The target is a DUF3558 domain-containing protein from Nocardia abscessus, or possibly one domain of it. Its site combines hydrophobic strand residues with a short helical stretch and loops carrying charged and polar groups.

Target sequence: MLPLQFPFHPPRPPGAHESGGSPATTTTQAAAGTSAALFDPCTGIPENALTSAGLDPASKQVGVGGVKQPGWEICGWKGADFTLGVFSNTSSVAEFERKPGNVDFQDVTIAGRPGRQFRVDDAAKDQMCDVLFPARQGLLQLTLVNKTAGQNPCDRLSSVGEAIVPALPK

Starting design, a 72-residue minibinder: MKKKLDKHEMEFLVYEIGIVWIMIKDDLDPIYDKTLKKYYKNLKELKPKKMNKDARKAYKKVKKEIKDYLNK

A model of the two together, with the target as the first chain:
């Protein structure tokens, strides 16, 4: 309760800093905005990872419908029966958990990497699944949207993530 | 203009805008105003009756909330 009363912009009170994990970057990222540019999924994910995930590299879409947004690097690709979005930002898992539209959070492991899966309440719950991975630069998010009903989107996201997650920065 | 989004592409666009909107709407900074104007323009060009029921609900909510913000 108490840790969640801070707004989006202030430094994370205890969580991120208190790990004492001050490798070169943790403190810097919280204070000065990201000390390095955000991971750009449009250039940072190799084509062989995309094709292994069943995605068409030629379908790449930068941003959201061609629109860039401050504080985010976003890319999307299409497969035969689904689309994958990859989002990079400076937020945190706790920040996502505080948003009322983000629900059904649970811990998952994809390609050996711990992540935080969730659903969007106001979106197509049967069509879409999301997973968050904390990273040195901030937060990485995979969003999978099925084209047709019948496939569990979270199961598919786990399968697609086996190919994509190894390409993500730590 | 010449290439219209198909049903799935429209649904994906709505969901992506919704993801960003959920995260920023409670503490909006004017730095987002240009982005939100473009999102709103893109939403206006969609055909919601071609979307599935859940995407149409998200579309109507996100479009209205962004419009209300931009009209302040």
């Amino acid at each position: 309760m108490l840790p969640l009363q801070f707004p989006f912009h202030p430094p994370r009170p205890p969580g991120a800093h208190e790990s004492g994990g001050s490798p070169a970057t943790t403190t810097t990222q919280a204070a000065a905005g990201t000390s390095a540019a955000l991971f750009d999924p449009c250039t940072g994910i190799p084509e062989n990872a995309l094709t292994s995930a069943g995605l068409d590299p030629a379908s790449k879409q930068v941003g959201v419908g061609g629109v860039k947004q401050p504080g985010w690097e976003i890319c999307g690709w299409k497969g035969a029966d689904f689309t994958l979005g990859v989002f990079s930002n400076t937020s945190s898992v706790a920040e996502f958990e505080r948003k009322p539209g983000n629900v059904d959070f649970q811990d998952v492991t994809i390609a050996g990497r711990p992540g935080r899966q969730f659903r969007v309440d106001d979106a197509a719950k049967d069509q879409m699944c999301d997973v968050l991975f904390p990273a040195r630069q901030g937060l990485l998010q995979l969003t999978l949207v099925n084209k047709t009903a019948g496939q569990n989107p979270c199961d598919r996201l786990s399968s697609v993530g086996e190919a994509i997650v190894p390409a993500l920065p730590k | 203009m010449k290439k219209k989004l198909d049903k799935h592409e429209m649904e994906f666009l709505v969901y992506e805008i919704g993801i960003v909107w959920i995260m920023i709407k409670d503490d909006l900074d004017p730095i987002y105003d240009k982005t939100l104007k473009k999102y709103y323009k893109n939403l206006k060009e969609l055909k919601p009756k071609k979307m599935n029921k859940d995407a149409r609900k998200a579309y109507k909510k996100v479009k209205k909330e962004i419009k209300d913000y931009l009209n302040k």

The binder lays helix 1 across the site, while helices 2 and 3 meet the flanking loops. Every structure and outcome here is computed, not measured.

Step 1. The binder's Tyr32, in helix 2, rests against the target's Pro70. How would you describe the impact of Y32M on binding?

Prediction: Strongly negative. Methionine touches Pro70 and Gln69, but hydrogen bonds to the target's Gln127 and Lys68 backbone disappear. A flat ring may seat against proline better than a flexible chain does.

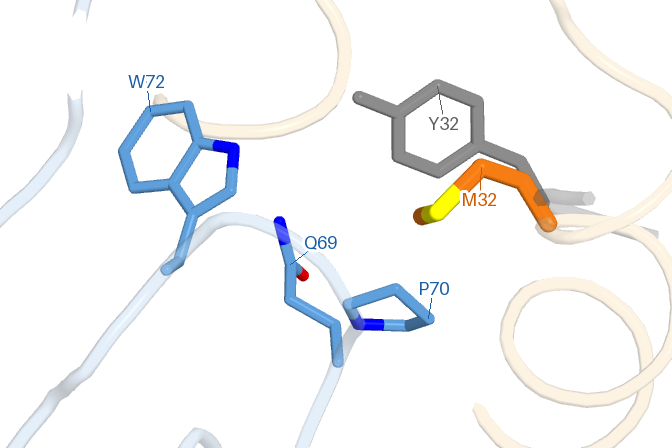
Y32M beside target Gln69, Pro70 and Trp72, with the old side chain gray, the new one orange and target residues blue. The close-ups each come from a single predicted structure, whose polar contacts are dashed; the text follows the consensus of the predictions, so the two can differ.

Step 2. In helix 1, the binder's His8 hydrogen-bonds to the target's Thr83 and touches Val145 and Lys147. Before H8Y goes on the order sheet, does it hurt binding?

Prediction: Yes, binding suffers greatly. Tyrosine adds contacts with the target's Phe82 and Asn146, plus backbone hydrogen bonds, but the binder shifts and loses contacts farther along the helix. The larger ring may fit only by displacing it.

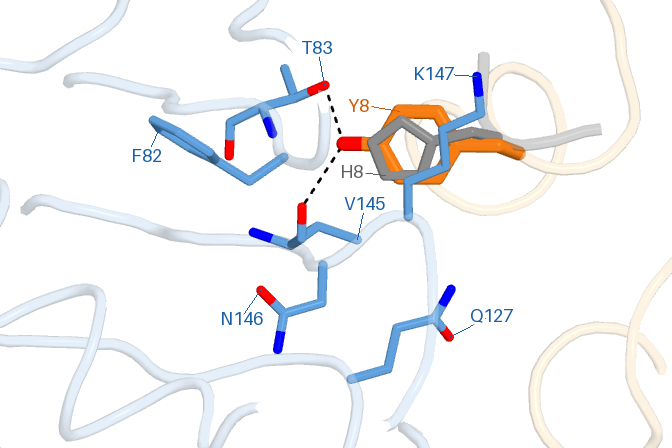
H8Y with target Phe82, Thr83, Val145, Asn146 and Lys147.

Step 3. The binder's Asp26, in the loop after helix 1, forms a salt bridge with the target's Lys99. True or false: D26L weakens binding.

Prediction: True, by a wide margin. The variant has no reliable placement on the target. Leucine cannot pair with lysine's charge, which is a plausible cause.

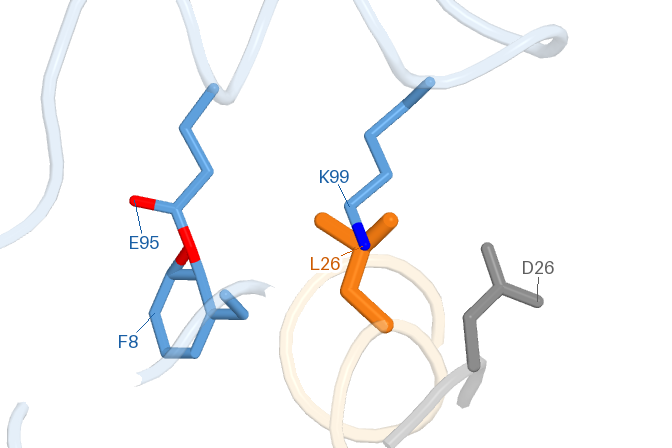
D26L laid onto the earlier design's pose, near target Glu95 and Lys99.

Step 4. The binder's Ile22, in helix 1, leans on that same Lys99. Does I22N compromise binding relative to the current lead, still the starting design?

Prediction: No, it is a large improvement, and I22N is carried forward. Asparagine only grazes the target's Lys99 and Asn102, while the binder's Phe12 gains contact with target Gly85, and its Val20 with target Gln69. A smaller, polar residue may suit this polar edge and let the helix settle.

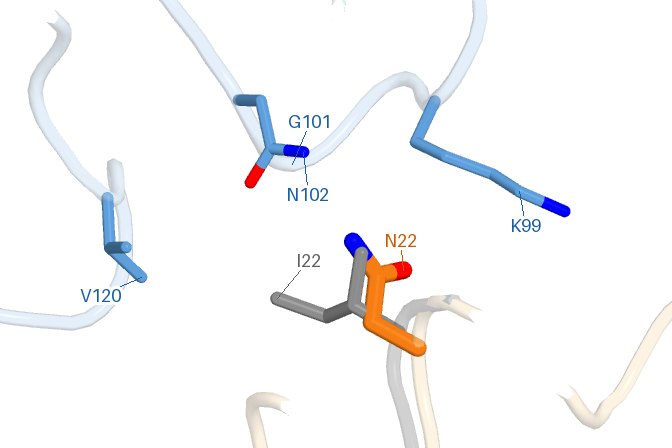
I22N among target Lys99, Gly101, Asn102 and Val120.

Step 5. The binder's Asp68, in helix 3, has no lasting contact with the target. What is the consequence of D68E for target engagement?

Prediction: Probably little or no change, so the current lead stays. Glutamate also remains clear of the target, and keeping the same charge away from the interface would be expected to matter little.

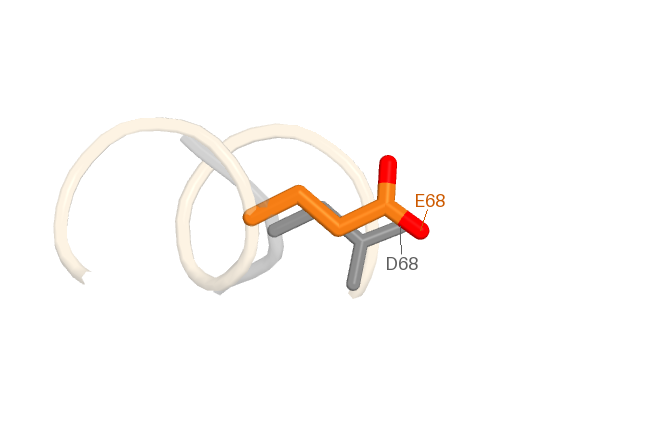
D68E, with no target residue near enough to draw.

Step 6. The binder's Glu9, in helix 1, lies against the target's Lys78 and forms a salt bridge with it. How would you describe the impact of E9K?

Prediction: Strongly negative. The salt bridge gives way to two positive charges close together, probably turning attraction into repulsion.

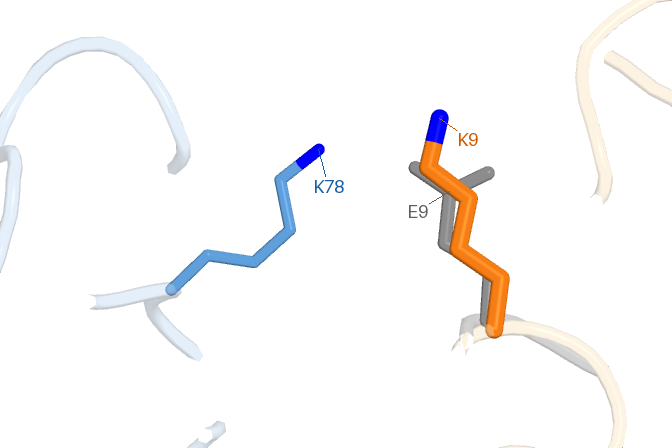
E9K beside target Lys78.

Step 7. Midway along helix 1, the binder's Tyr15 contacts the target's Ala123, Met128 and Val145 and hydrogen-bonds to Gln127. Before we order Y15I, does it hurt binding?

Prediction: Yes, severely. The binder adopts another pose, with isoleucine against the target's Gln69 and Trp72. Tyrosine's reach and hydrogen bond probably help hold the original arrangement.

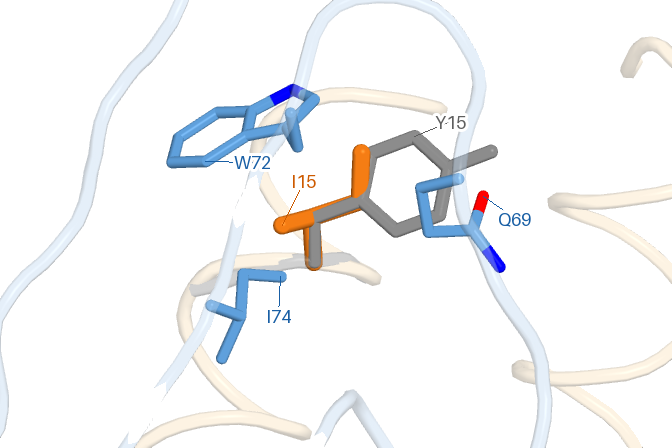
Y15I near target Gln69, Trp72 and Ile74, with the old binder laid onto the new pose.

Step 8. Near the end of helix 1, the binder's Met23 nestles among the target's Trp72, Glu95, Phe96 and Lys99. True or false: M23W makes a weaker binder.

Prediction: True, much weaker. No dependable pose emerges. A space that accepts slender, flexible methionine may be too tight for a rigid double ring.

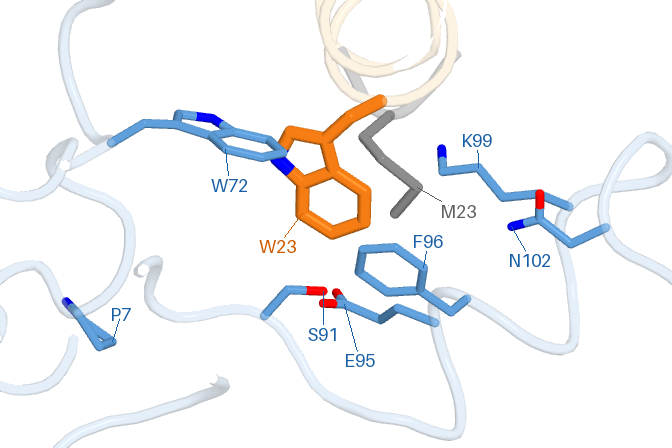
M23W with target Trp72, Glu95, Phe96 and Lys99.

Step 9. One turn earlier, the binder's Ile19 sits against the target's Trp72, Phe87, Met128 and Thr143. Does I19W compromise binding relative to the current lead?

Prediction: Yes, heavily. Tryptophan keeps Trp72 and Phe87 but trades Met128 and Thr143 for Phe96 and Gln141. The binder's His8, Glu11 and Phe12 each lose a contact, suggesting that the bulk unsettles the helix.

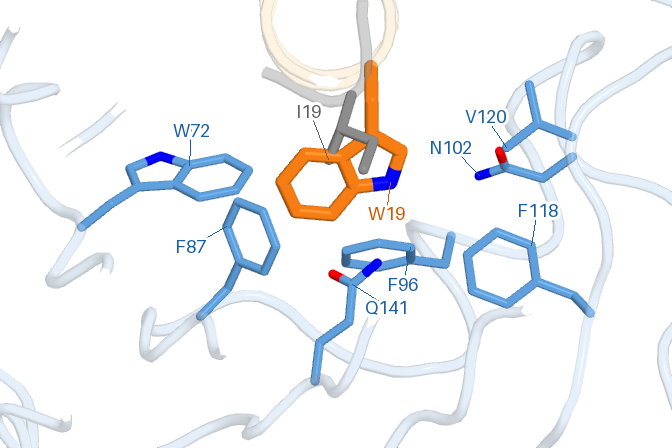
I19W among target Trp72, Phe87, Phe96 and Gln141.

Step 10. The binder's Lys38, in helix 2, touches the target's Val67. What does K38M do to target engagement?

Prediction: Probably much weaker engagement. Methionine still touches Val67, and the contacts do not explain the drop.

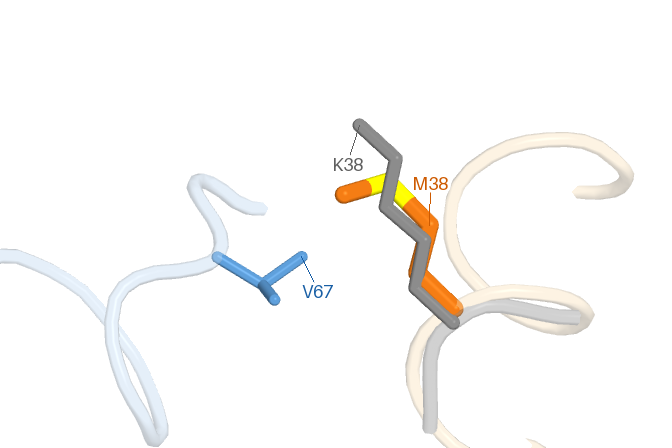
K38M beside target Val67.

Step 11. Return to the binder's Glu9, paired with the target's Lys78. How would you describe the impact of E9Y?

Prediction: Strongly negative. The binder docks differently, placing tyrosine against the target's Lys99. Since a neutral residue also fares poorly, losing the salt bridge seems costly even without repulsion.

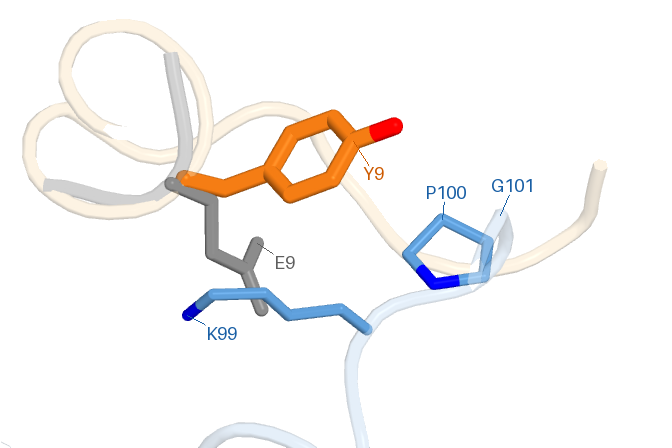
E9Y near target Lys99, Pro100 and Gly101, with the old binder laid onto the new pose.

Step 12. The binder's Tyr15 spans the target's Ala123, Gln127, Met128 and Val145. Before Y15A is ordered, does it hurt binding?

Prediction: Yes, binding clearly suffers, though less than with isoleucine. Alanine touches only Met128, and both Tyr15's hydrogen bond to Gln127 and that of the binder's Glu11 are gone. Both replacements suggest that this spot favors a long side chain with a polar tip.

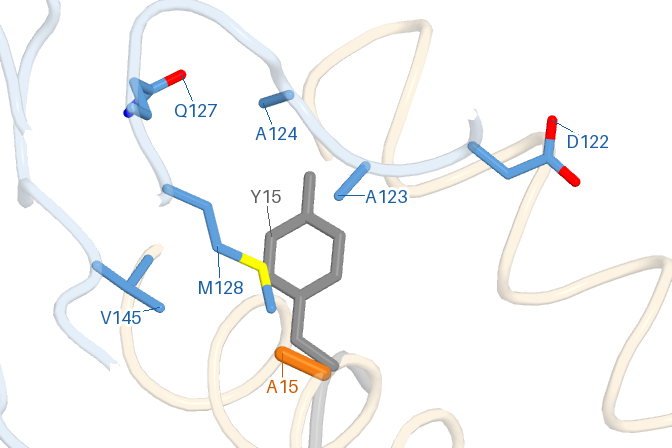
Y15A with target Ala123, Gln127, Met128 and Val145.

Step 13. In helix 1, the binder's Phe12 covers the target's Thr83, Leu84, Gly85 and Val145. True or false: F12I weakens binding.

Prediction: False; binding barely shifts, and the current lead is kept. Isoleucine retains Thr83 and Val145, while the binder's Glu16 gains contact with target Phe87. Hydrophobic cover may be enough here, without a ring.

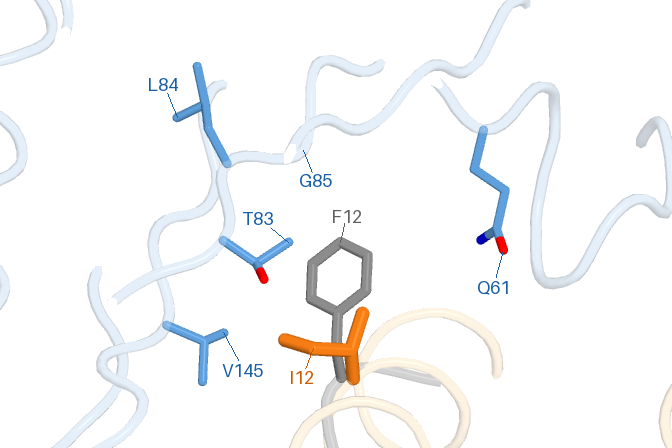
F12I over target Thr83, Leu84, Gly85 and Val145.

Step 14. The binder's Gly18, in helix 1, makes no consistent target contact. Does G18L compromise binding relative to the current lead?

Prediction: No, it is a clear improvement, and G18L joins I22N in the current lead. Leucine reaches the target's Val120 and Asp122, apparently filling unused space. It also favors helices more than glycine does, which may help.

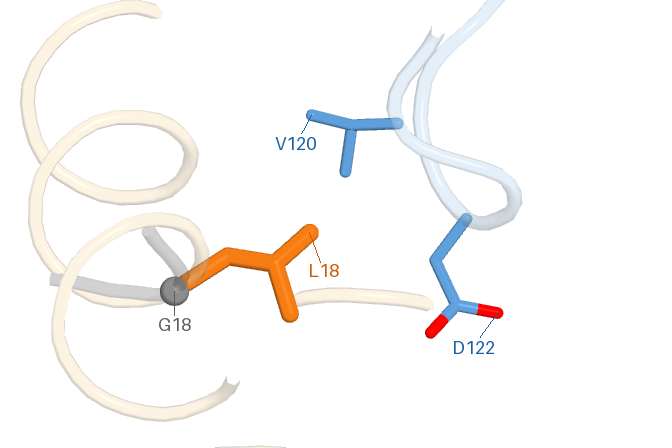
G18L beside target Val120 and Asp122.

Step 15. In the current lead, the binder's Glu9 still forms its salt bridge with the target's Lys78. What is the consequence of E9R for target engagement?

Prediction: Probably weaker engagement, by a clear margin. Arginine lies against Lys78 but brings a like charge. As with lysine and tyrosine, the missing acidic partner is the likely cost.

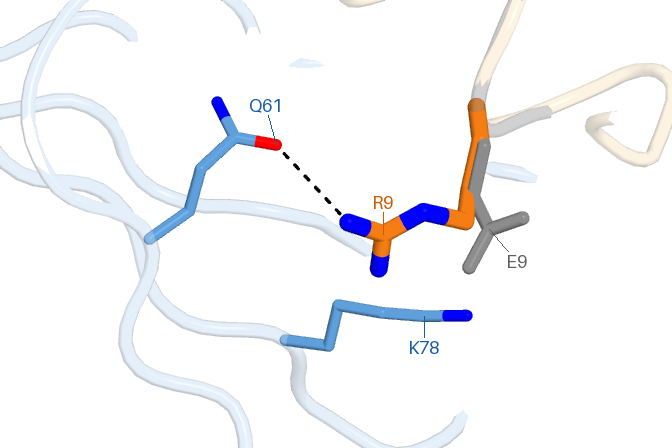
E9R with target Gln61 and Lys78.

The best design overall carries I22N and G18L. It is predicted to bind far better than the starting design, with a confidently modelled interface.

Final sequence: MKKKLDKHEMEFLVYEILIVWNMIKDDLDPIYDKTLKKYYKNLKELKPKKMNKDARKAYKKVKKEIKDYLNK

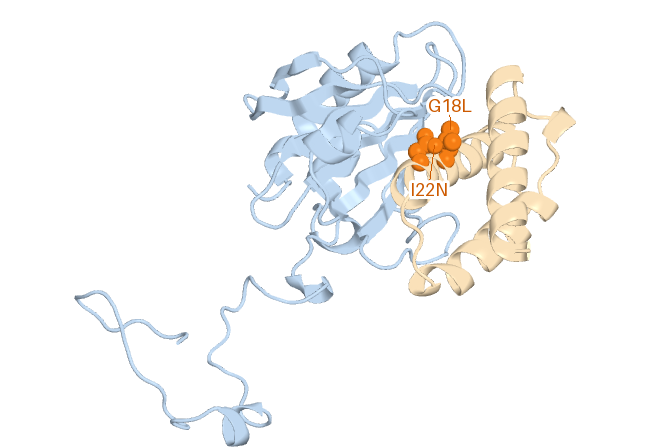
The whole final complex, with the target pale blue, the binder pale orange and side chains that differ from the start as orange spheres.

What does this target want? The predictions favor an interface carried by helix 1, with hydrophobic side chains sized to their spaces. That means Ile19 against the target's Trp72 and Phe87, flexible Met23 beside Trp72 and Phe96, and Leu18 reaching Val120. At binder position 12, phenylalanine and isoleucine serve about equally.

Around that core, they favor the binder's Glu9 opposite target Lys78, His8 at target Thr83, and Tyr15 hydrogen-bonded to target Gln127. Near target Lys99, the small, polar Asn22 is preferred to isoleucine, and Asp26 to leucine, although its salt bridge is not seen in the final model. In helix 2, Tyr32 and Lys38 both fare better than methionine.

The changes to avoid, on these predictions, are removing the acid at binder position 9, shortening Tyr15, and putting bulkier rings at 8, 19 or 23. Extra contacts at one position can come at the expense of the whole helix's fit.